# Mutations in a minibinder against a DUF1905 domain-containing protein

The target was a DUF1905 domain-containing protein from Actinomycetes.

Target sequence: MEIEFSGELVEWRGPSPYHFVPLPPDEADLVDEVKADVVYWGVVPVRAWIGDTEFTTSMFPREDTWFLPVKDAVRRAEQLELGEVVPVRLQVGRD

Starting binder sequence: NFSDRDIIFLFAADVVEVLMSKESREEKIRLIKKTYEEALAELRGNPEMERRLRRLFREALRKLQ

Co-folded model of the target and the binder:
Amino acid sequence: MEIEFSGELVEWRGPSPYHFVPLPPDEADLVDEVKADVVYWGVVPVRAWIGDTEFTTSMFPREDTWFLPVKDAVRRAEQLELGEVVPVRLQVGRD
Amino acid sequence: NFSDRDIIFLFAADVVEVLMSKESREEKIRLIKKTYEEALAELRGNPEMERRLRRLFREALRKLQ
């Protein structure tokens, strides 16, 4: 299952700052349709591409969508800025 | 702020990455323990969520048995 979307890079401040791209509603619905086949402990494993950077992570549910974590290495490699609208290609389930 | 629920999900996401990695079984155990300790520190003062985190941690280690 492959999905393409654009979303805004947001920061969440805990003990350390975390960065995410929330999925838009239509793409979140697509993930919800297939999640039973791929969900693991309430998270959805994915392979993702932002620009030239490929990475793996797991999305988790928050605010009625899925949040895609964007680790510092990815953010620095693609020079992403807070609030930037980021094009993302996702492979849901990463087999 | 992350809720305690969000901390549990972040722990789960990190553990999934470790379990799917090419690291040795022993390195995976070490990484999961480290991640567990970091998550547990963020949950101090919430015994119910600490118990939930410990259950998930034990399940993750069981998958490596």

All structures and effects on binding described here were computed, and none was measured in an experiment.

1. The starting binder received F9D, L10P and E59A, which together were predicted to impair binding severely. In its first helix, Phe9 had rested against target Gly42, Val43, Phe60 and Pro61, and Leu10 against target Tyr18, Phe20 and Phe60. Glu59, in the third helix, had hydrogen-bonded to target Trp41. The mutant could not be placed reliably on the target. A charge in a hydrophobic site, a proline within a helix and a lost hydrogen bond were all plausible causes.

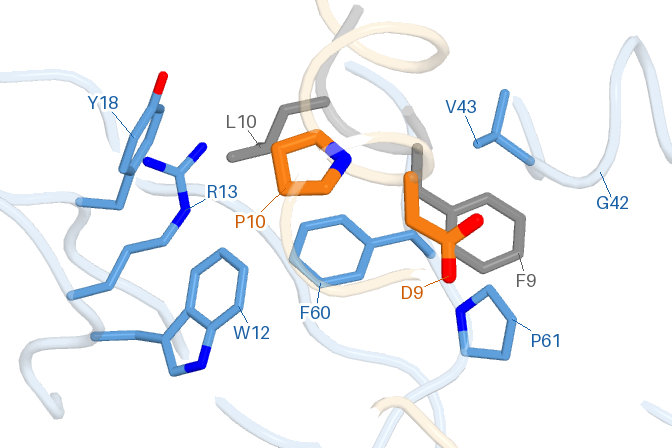
F9D and L10P near target Tyr18, Val43, Phe60 and Pro61, with old side chains in gray, new ones in orange and target residues in blue. The close-ups each come from a single predicted structure, whose polar contacts are dashed; the text goes by what most predictions agree on, which may be fewer bonds.

2. With F9I alone in the starting binder, the modelled interface deteriorated sharply. Of the phenylalanine's target partners, isoleucine kept only Phe60. Further along the helix, binder Ala12, Val16 and Leu19 lost touch with target Val43, Pro45 and Trp41, respectively. Hydrophobicity was apparently not enough, and the short, branched side chain probably could not span the surface that the ring had covered.

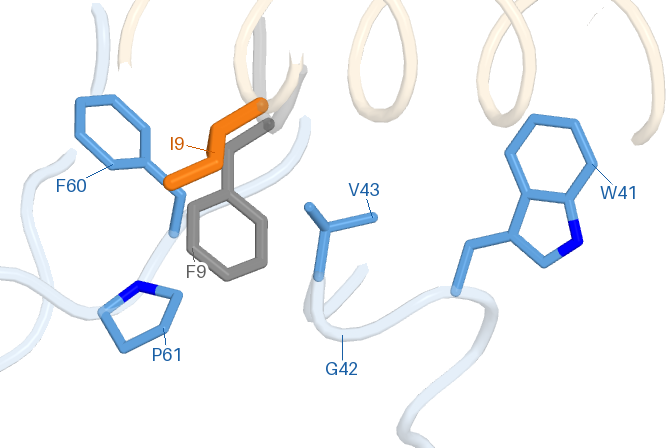
F9I beside target Gly42, Val43, Phe60 and Pro61.

3. F9T, again in the starting binder, was predicted to weaken binding greatly. Threonine also reached only target Phe60, and binder Ala12 and Leu19 again came away from target Val43 and Trp41. Since polar and nonpolar β-branched residues behaved alike, the missing ring seemed the likelier explanation than polarity.

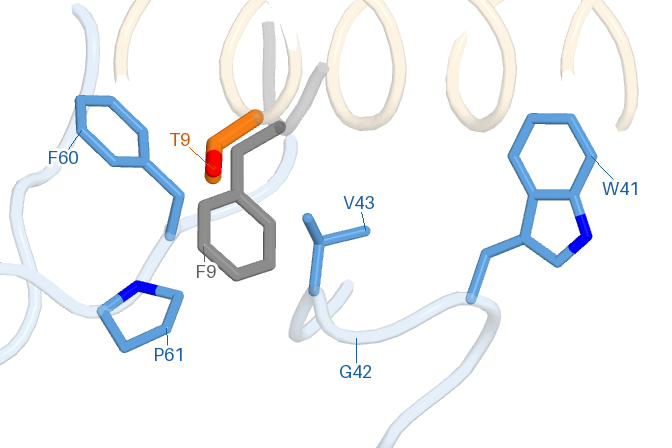
F9T with target Trp41, Val43, Phe60 and Pro61.

4. D6I, near the start of the first helix, was predicted to improve binding and became the running best. The aspartate had formed a salt bridge with target Arg62, whereas isoleucine lay against that arginine and the rings of target Trp12 and Phe60. Next door, binder Ile7 picked up target Trp12 and Tyr18. Covering this aromatic patch was presumably worth more than the ion pair.

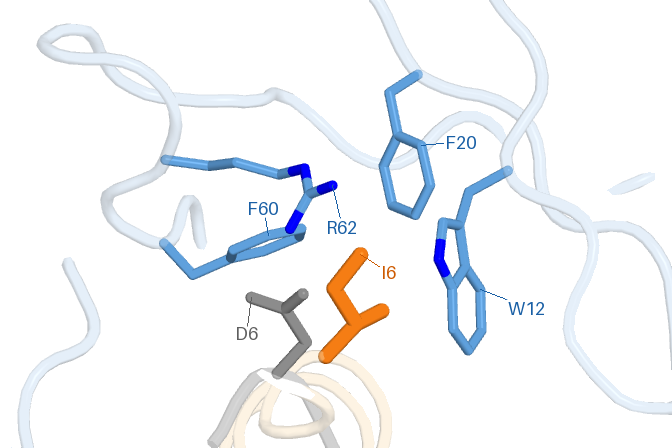
D6I among target Trp12, Phe20, Phe60 and Arg62.

5. Adding F2E and L56I gave a design that ranked higher, and both were carried forward. Binder Phe2 had only grazed target Arg62, while glutamate formed a salt bridge with it, giving the arginine an acidic partner again without disturbing Ile6 of the binder. In the third helix, isoleucine met target Trp41 as leucine had. The salt bridge was the more visible change, but the two contributions could not be separated.

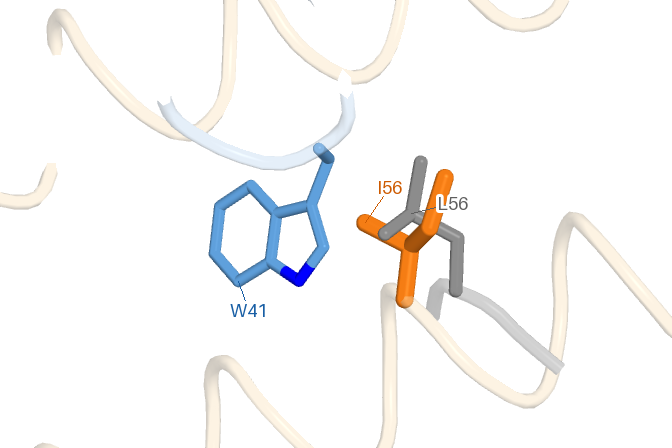
L56I next to target Trp41.

6. The pair A12E and K63R was predicted to be highly damaging to the running best. Ala12, midway along the binder's first helix, had nestled against target Trp41 and Val43, which glutamate hardly touched. Binder Phe9 also lost target Gly42 and Val43. In the third helix, Arg63 kept the lysine's contact with target Trp41 and added a hydrogen bond to target Tyr40. A larger, charged residue may have fitted poorly in the alanine's place, although neither mutation was tried alone.

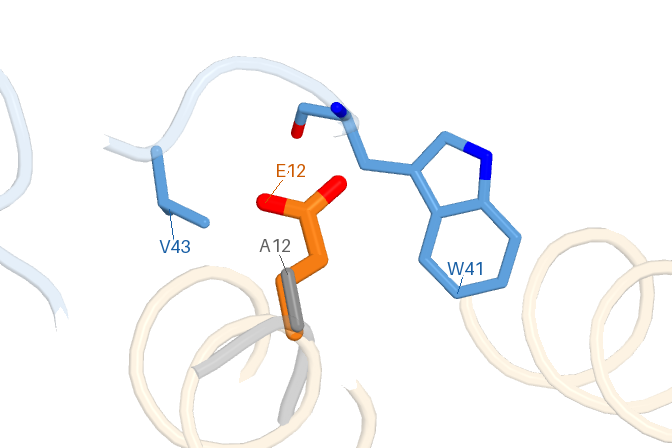
A12E beside target Trp41 and Val43.

7. F9Y was predicted to be tolerated, with no clear change, and the running best stayed as it was. Tyrosine covered target Gly42, Val43, Phe60 and Pro61 just as phenylalanine had. This supported the idea that the site needed a flat ring and was largely indifferent to the added hydroxyl.

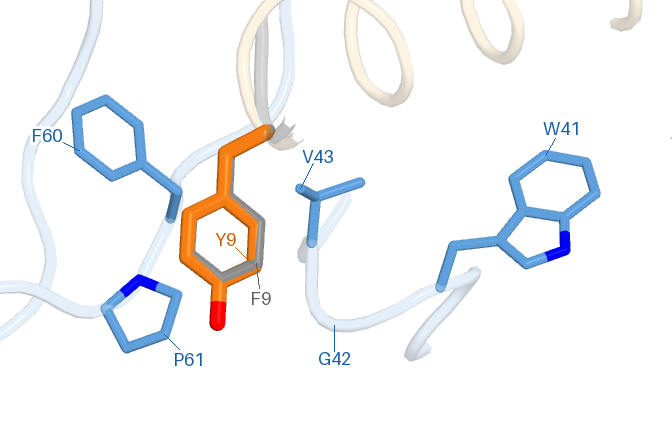
F9Y with target Gly42, Val43, Phe60 and Pro61.

8. In combination, F9Y, V16I and E17T were predicted to strengthen binding, and this design became the running best. Tyrosine retained the ring's contacts, and binder Ile16 brought an extra carbon to the valine's site on target Tyr40, Trp41 and Pro45. Binder Glu17 had hydrogen-bonded to target Thr56 and the backbone of Thr57, and had paired with target Arg94. Threonine simply sat against Thr56 and bonded to its backbone. As F9Y alone had been neutral, the gain probably involved fuller packing at 16, a smaller polar group at 17, or the combination.

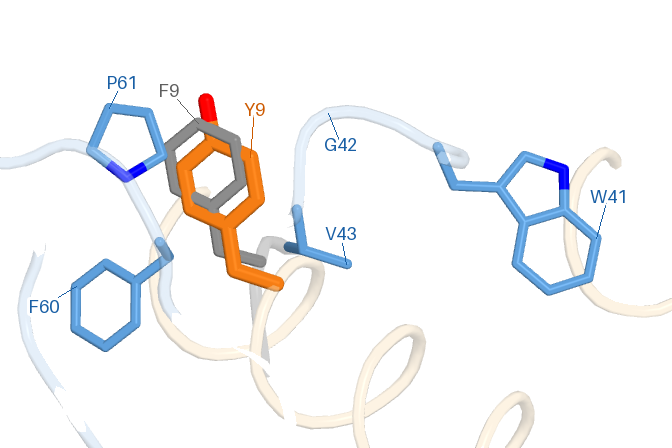
F9Y near target Trp41, Val43, Phe60 and Pro61.

9. A design with I7T, A12E and I56Y ranked far lower than the running best. Binder Ile7 had touched target Trp12, Pro15 and Tyr18, whereas threonine made no lasting contact. Binder Glu12 stayed against target Trp41 and Val43 this time, and Tyr56 stayed on the same tryptophan, but the binder's ring at 9 again lost target Gly42. Both designs containing A12E had fared badly, which cast suspicion on a carboxylate there without isolating it.

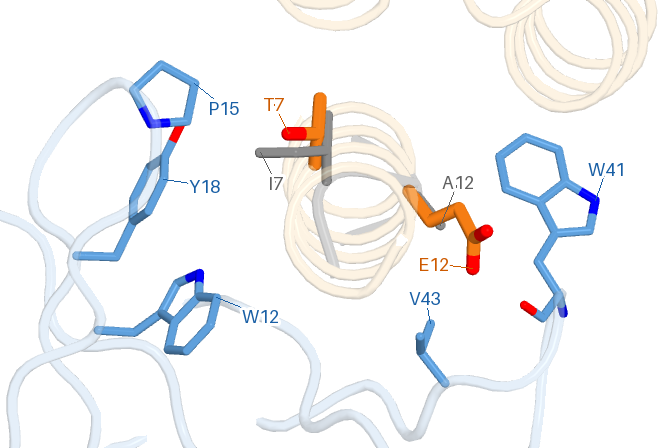
A12E and I7T with target Trp12, Pro15, Tyr18, Trp41 and Val43.

10. S3T with I6D was predicted to impair binding heavily. Near the binder's N-terminus, threonine kept the serine's contact with target Trp12 and added Pro15. The restored aspartate paired with target Arg62 and still touched Phe60, but it lost Trp12, and binder Ile7 left target Trp12 and Tyr18. This largely mirrored design 4 and suggested again that the aromatic patch preferred a nonpolar partner.

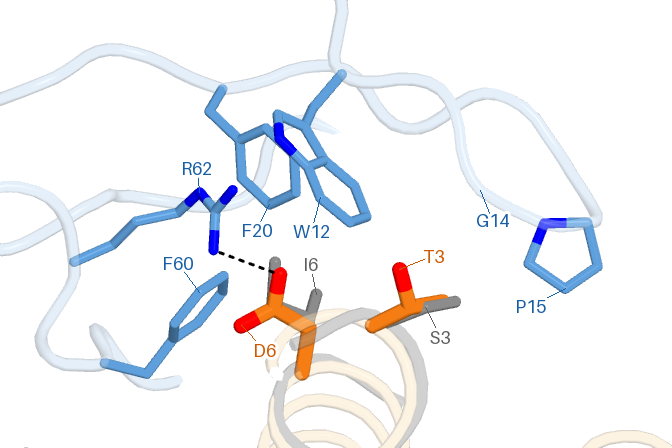
I6D and S3T near target Trp12, Pro15, Phe60 and Arg62.

11. Y9W and E42L left predicted binding about the same and were not kept. Tryptophan covered target Val43, Phe60 and Pro61, missing only Gly42, so a larger ring seemed acceptable. In the binder's second helix, Glu42 had touched target Pro15 and hydrogen-bonded to target Ser16 and Tyr18. Leucine retained just the proline contact, hinting that those bonds mattered little, unless the two mutations offset each other.

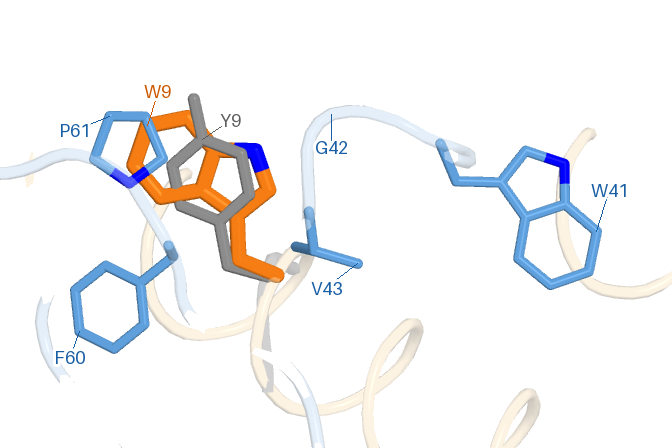
Y9W beside target Gly42, Val43, Phe60 and Pro61.

12. Together, S3T, K34Q and R44P were predicted to be tolerated, without displacing the running best. Threonine leaned on target Trp12 as serine had. Binder position 34, in the second helix, and position 44, in a loop, had no persistent contact with the target before or after, which probably explained the lack of effect.

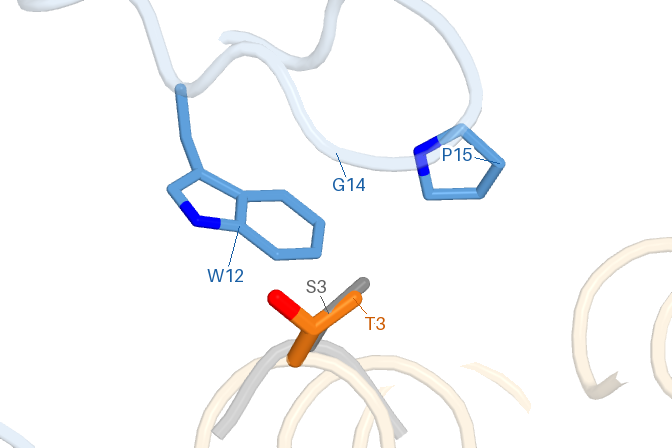
S3T with target Trp12, Gly14 and Pro15.

13. On its own, S3T ranked about level with the running best and was not retained. The contact with target Trp12 survived, while binder Ile7 lost target Trp12 and Tyr18 at no evident cost. This pointed to I6D as the source of the damage in design 10, and suggested that those Ile7 contacts were dispensable.

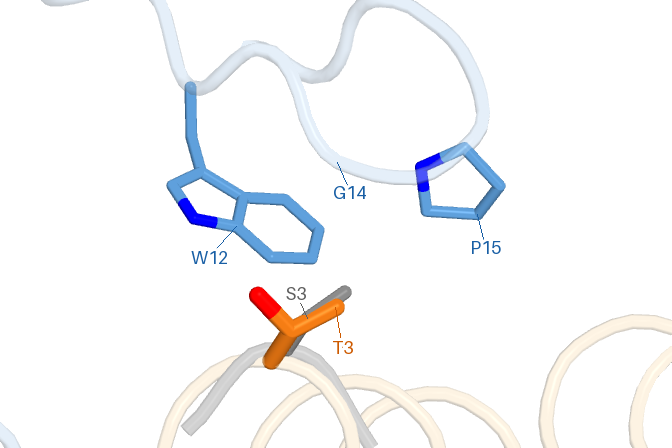
S3T beside target Trp12, Gly14 and Pro15.

14. The modelled interface deteriorated with S3Y, Y9T and M20Q. Binder Tyr3 extended beyond target Trp12 to Gly14 and Pro15, and position 20, late in the first helix, exchanged packing against target Arg94 for a hydrogen bond to the backbone of target Asp95. Binder Thr9 held target Val43 and Phe60 but gave up Gly42 and Pro61. Given design 3, removal of the ring was the likeliest cause, though the penalty here was smaller.

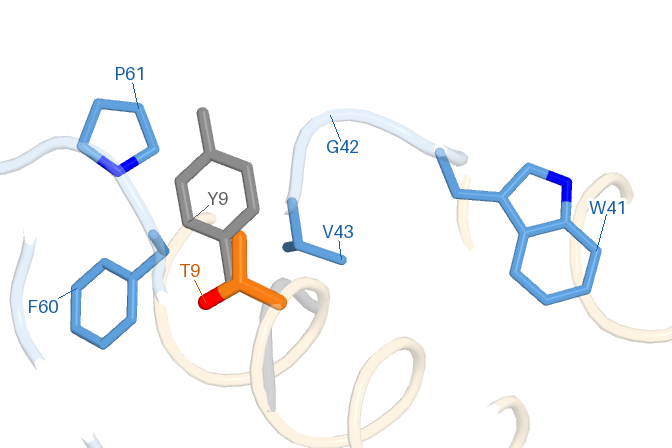
Y9T near target Gly42, Val43, Phe60 and Pro61.

15. L10I, E42D and E59V were predicted to weaken binding relative to the running best. Binder position 10 kept target Tyr18 and Phe20 but traded Pro69 for Trp12. The shorter Asp42 of the binder still touched target Pro15 without bonding to Ser16 or Tyr18, and binder Val59 lay against target Trp41 without the glutamate's hydrogen bond. Altered packing, lost polar contacts or both could have been responsible.

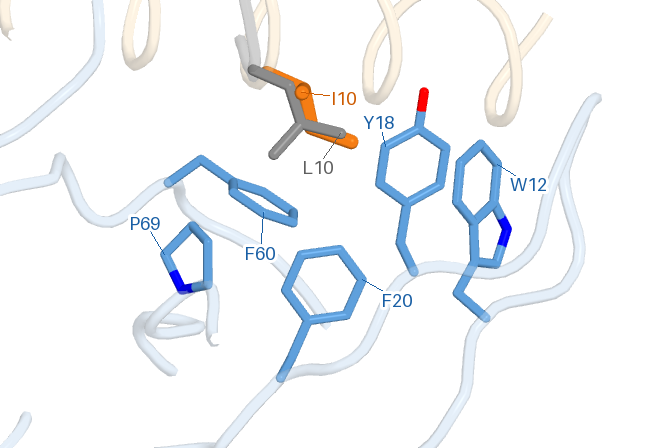
L10I among target Trp12, Tyr18, Phe20, Phe60 and Pro69.

16. Introducing L19R, M20V and A60L was predicted to be severely damaging. In the running best, Leu19 had rested on target Trp41, Met20 had lain along target Arg94, and Ala60 in the third helix had just brushed Trp41. No dependable binding arrangement emerged for the mutant, so its contacts could not explain the result. Added charge and bulk around the tryptophan were possible causes.

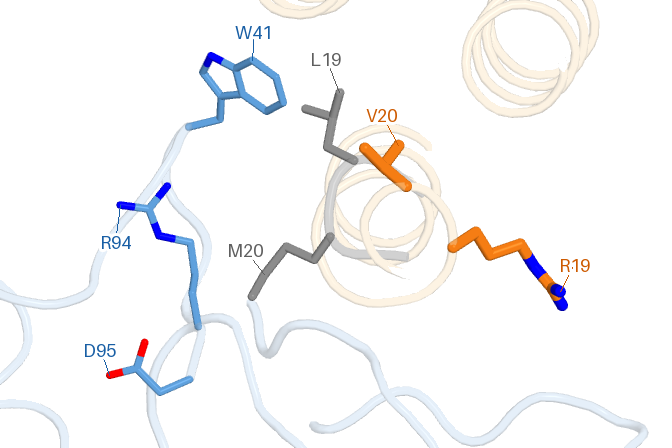
L19R and M20V superimposed on the earlier design's pose, with target Trp41, Arg94 and Asp95.

The best design overall was design 8, carrying F2E, D6I, F9Y, V16I, E17T and L56I. It ranked far higher than the starting binder, and its interface was modelled with confidence.

Final binder sequence: NESDRIIIYLFAADVITVLMSKESREEKIRLIKKTYEEALAELRGNPEMERRLRRIFREALRKLQ

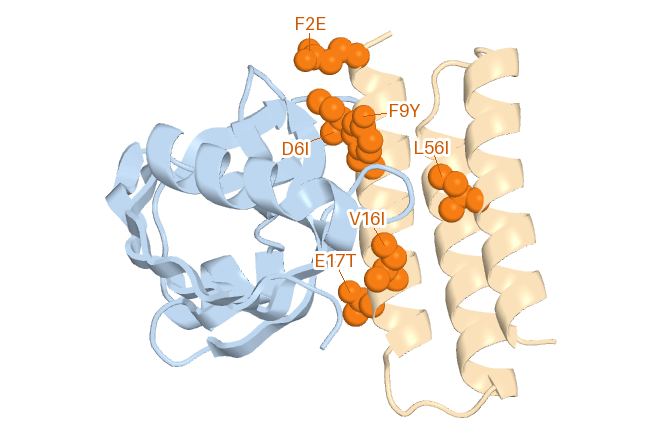
The whole final complex, with the target in pale blue, the binder in pale orange and side chains that differ from the start as orange spheres.

Against this target, the predictions favored a binder whose first helix presented a mostly nonpolar face. The clearest preferences were an aromatic ring at binder position 9, spanning target Val43, Phe60 and Pro61, and isoleucine over aspartate at 6, against target Trp12 and Phe60. Evidence elsewhere came from combined mutations. It supported leucine at 10 on target Tyr18 and Phe20, a small alanine at 12, isoleucine at 16 with threonine at 17, and glutamate at 2 to pair with target Arg62. In the best model, target Trp41 was surrounded by binder Ala12, Val15, Ile16, Leu19 and Ile56, with a hydrogen bond from binder Glu59.

The predictions argued most firmly against short, branched residues at 9 and aspartate at 6. Less directly, they disfavored proline at 10, charge at 12 or 19, and extra bulk at 60. Binder positions 3, 34 and 44 appeared more permissive.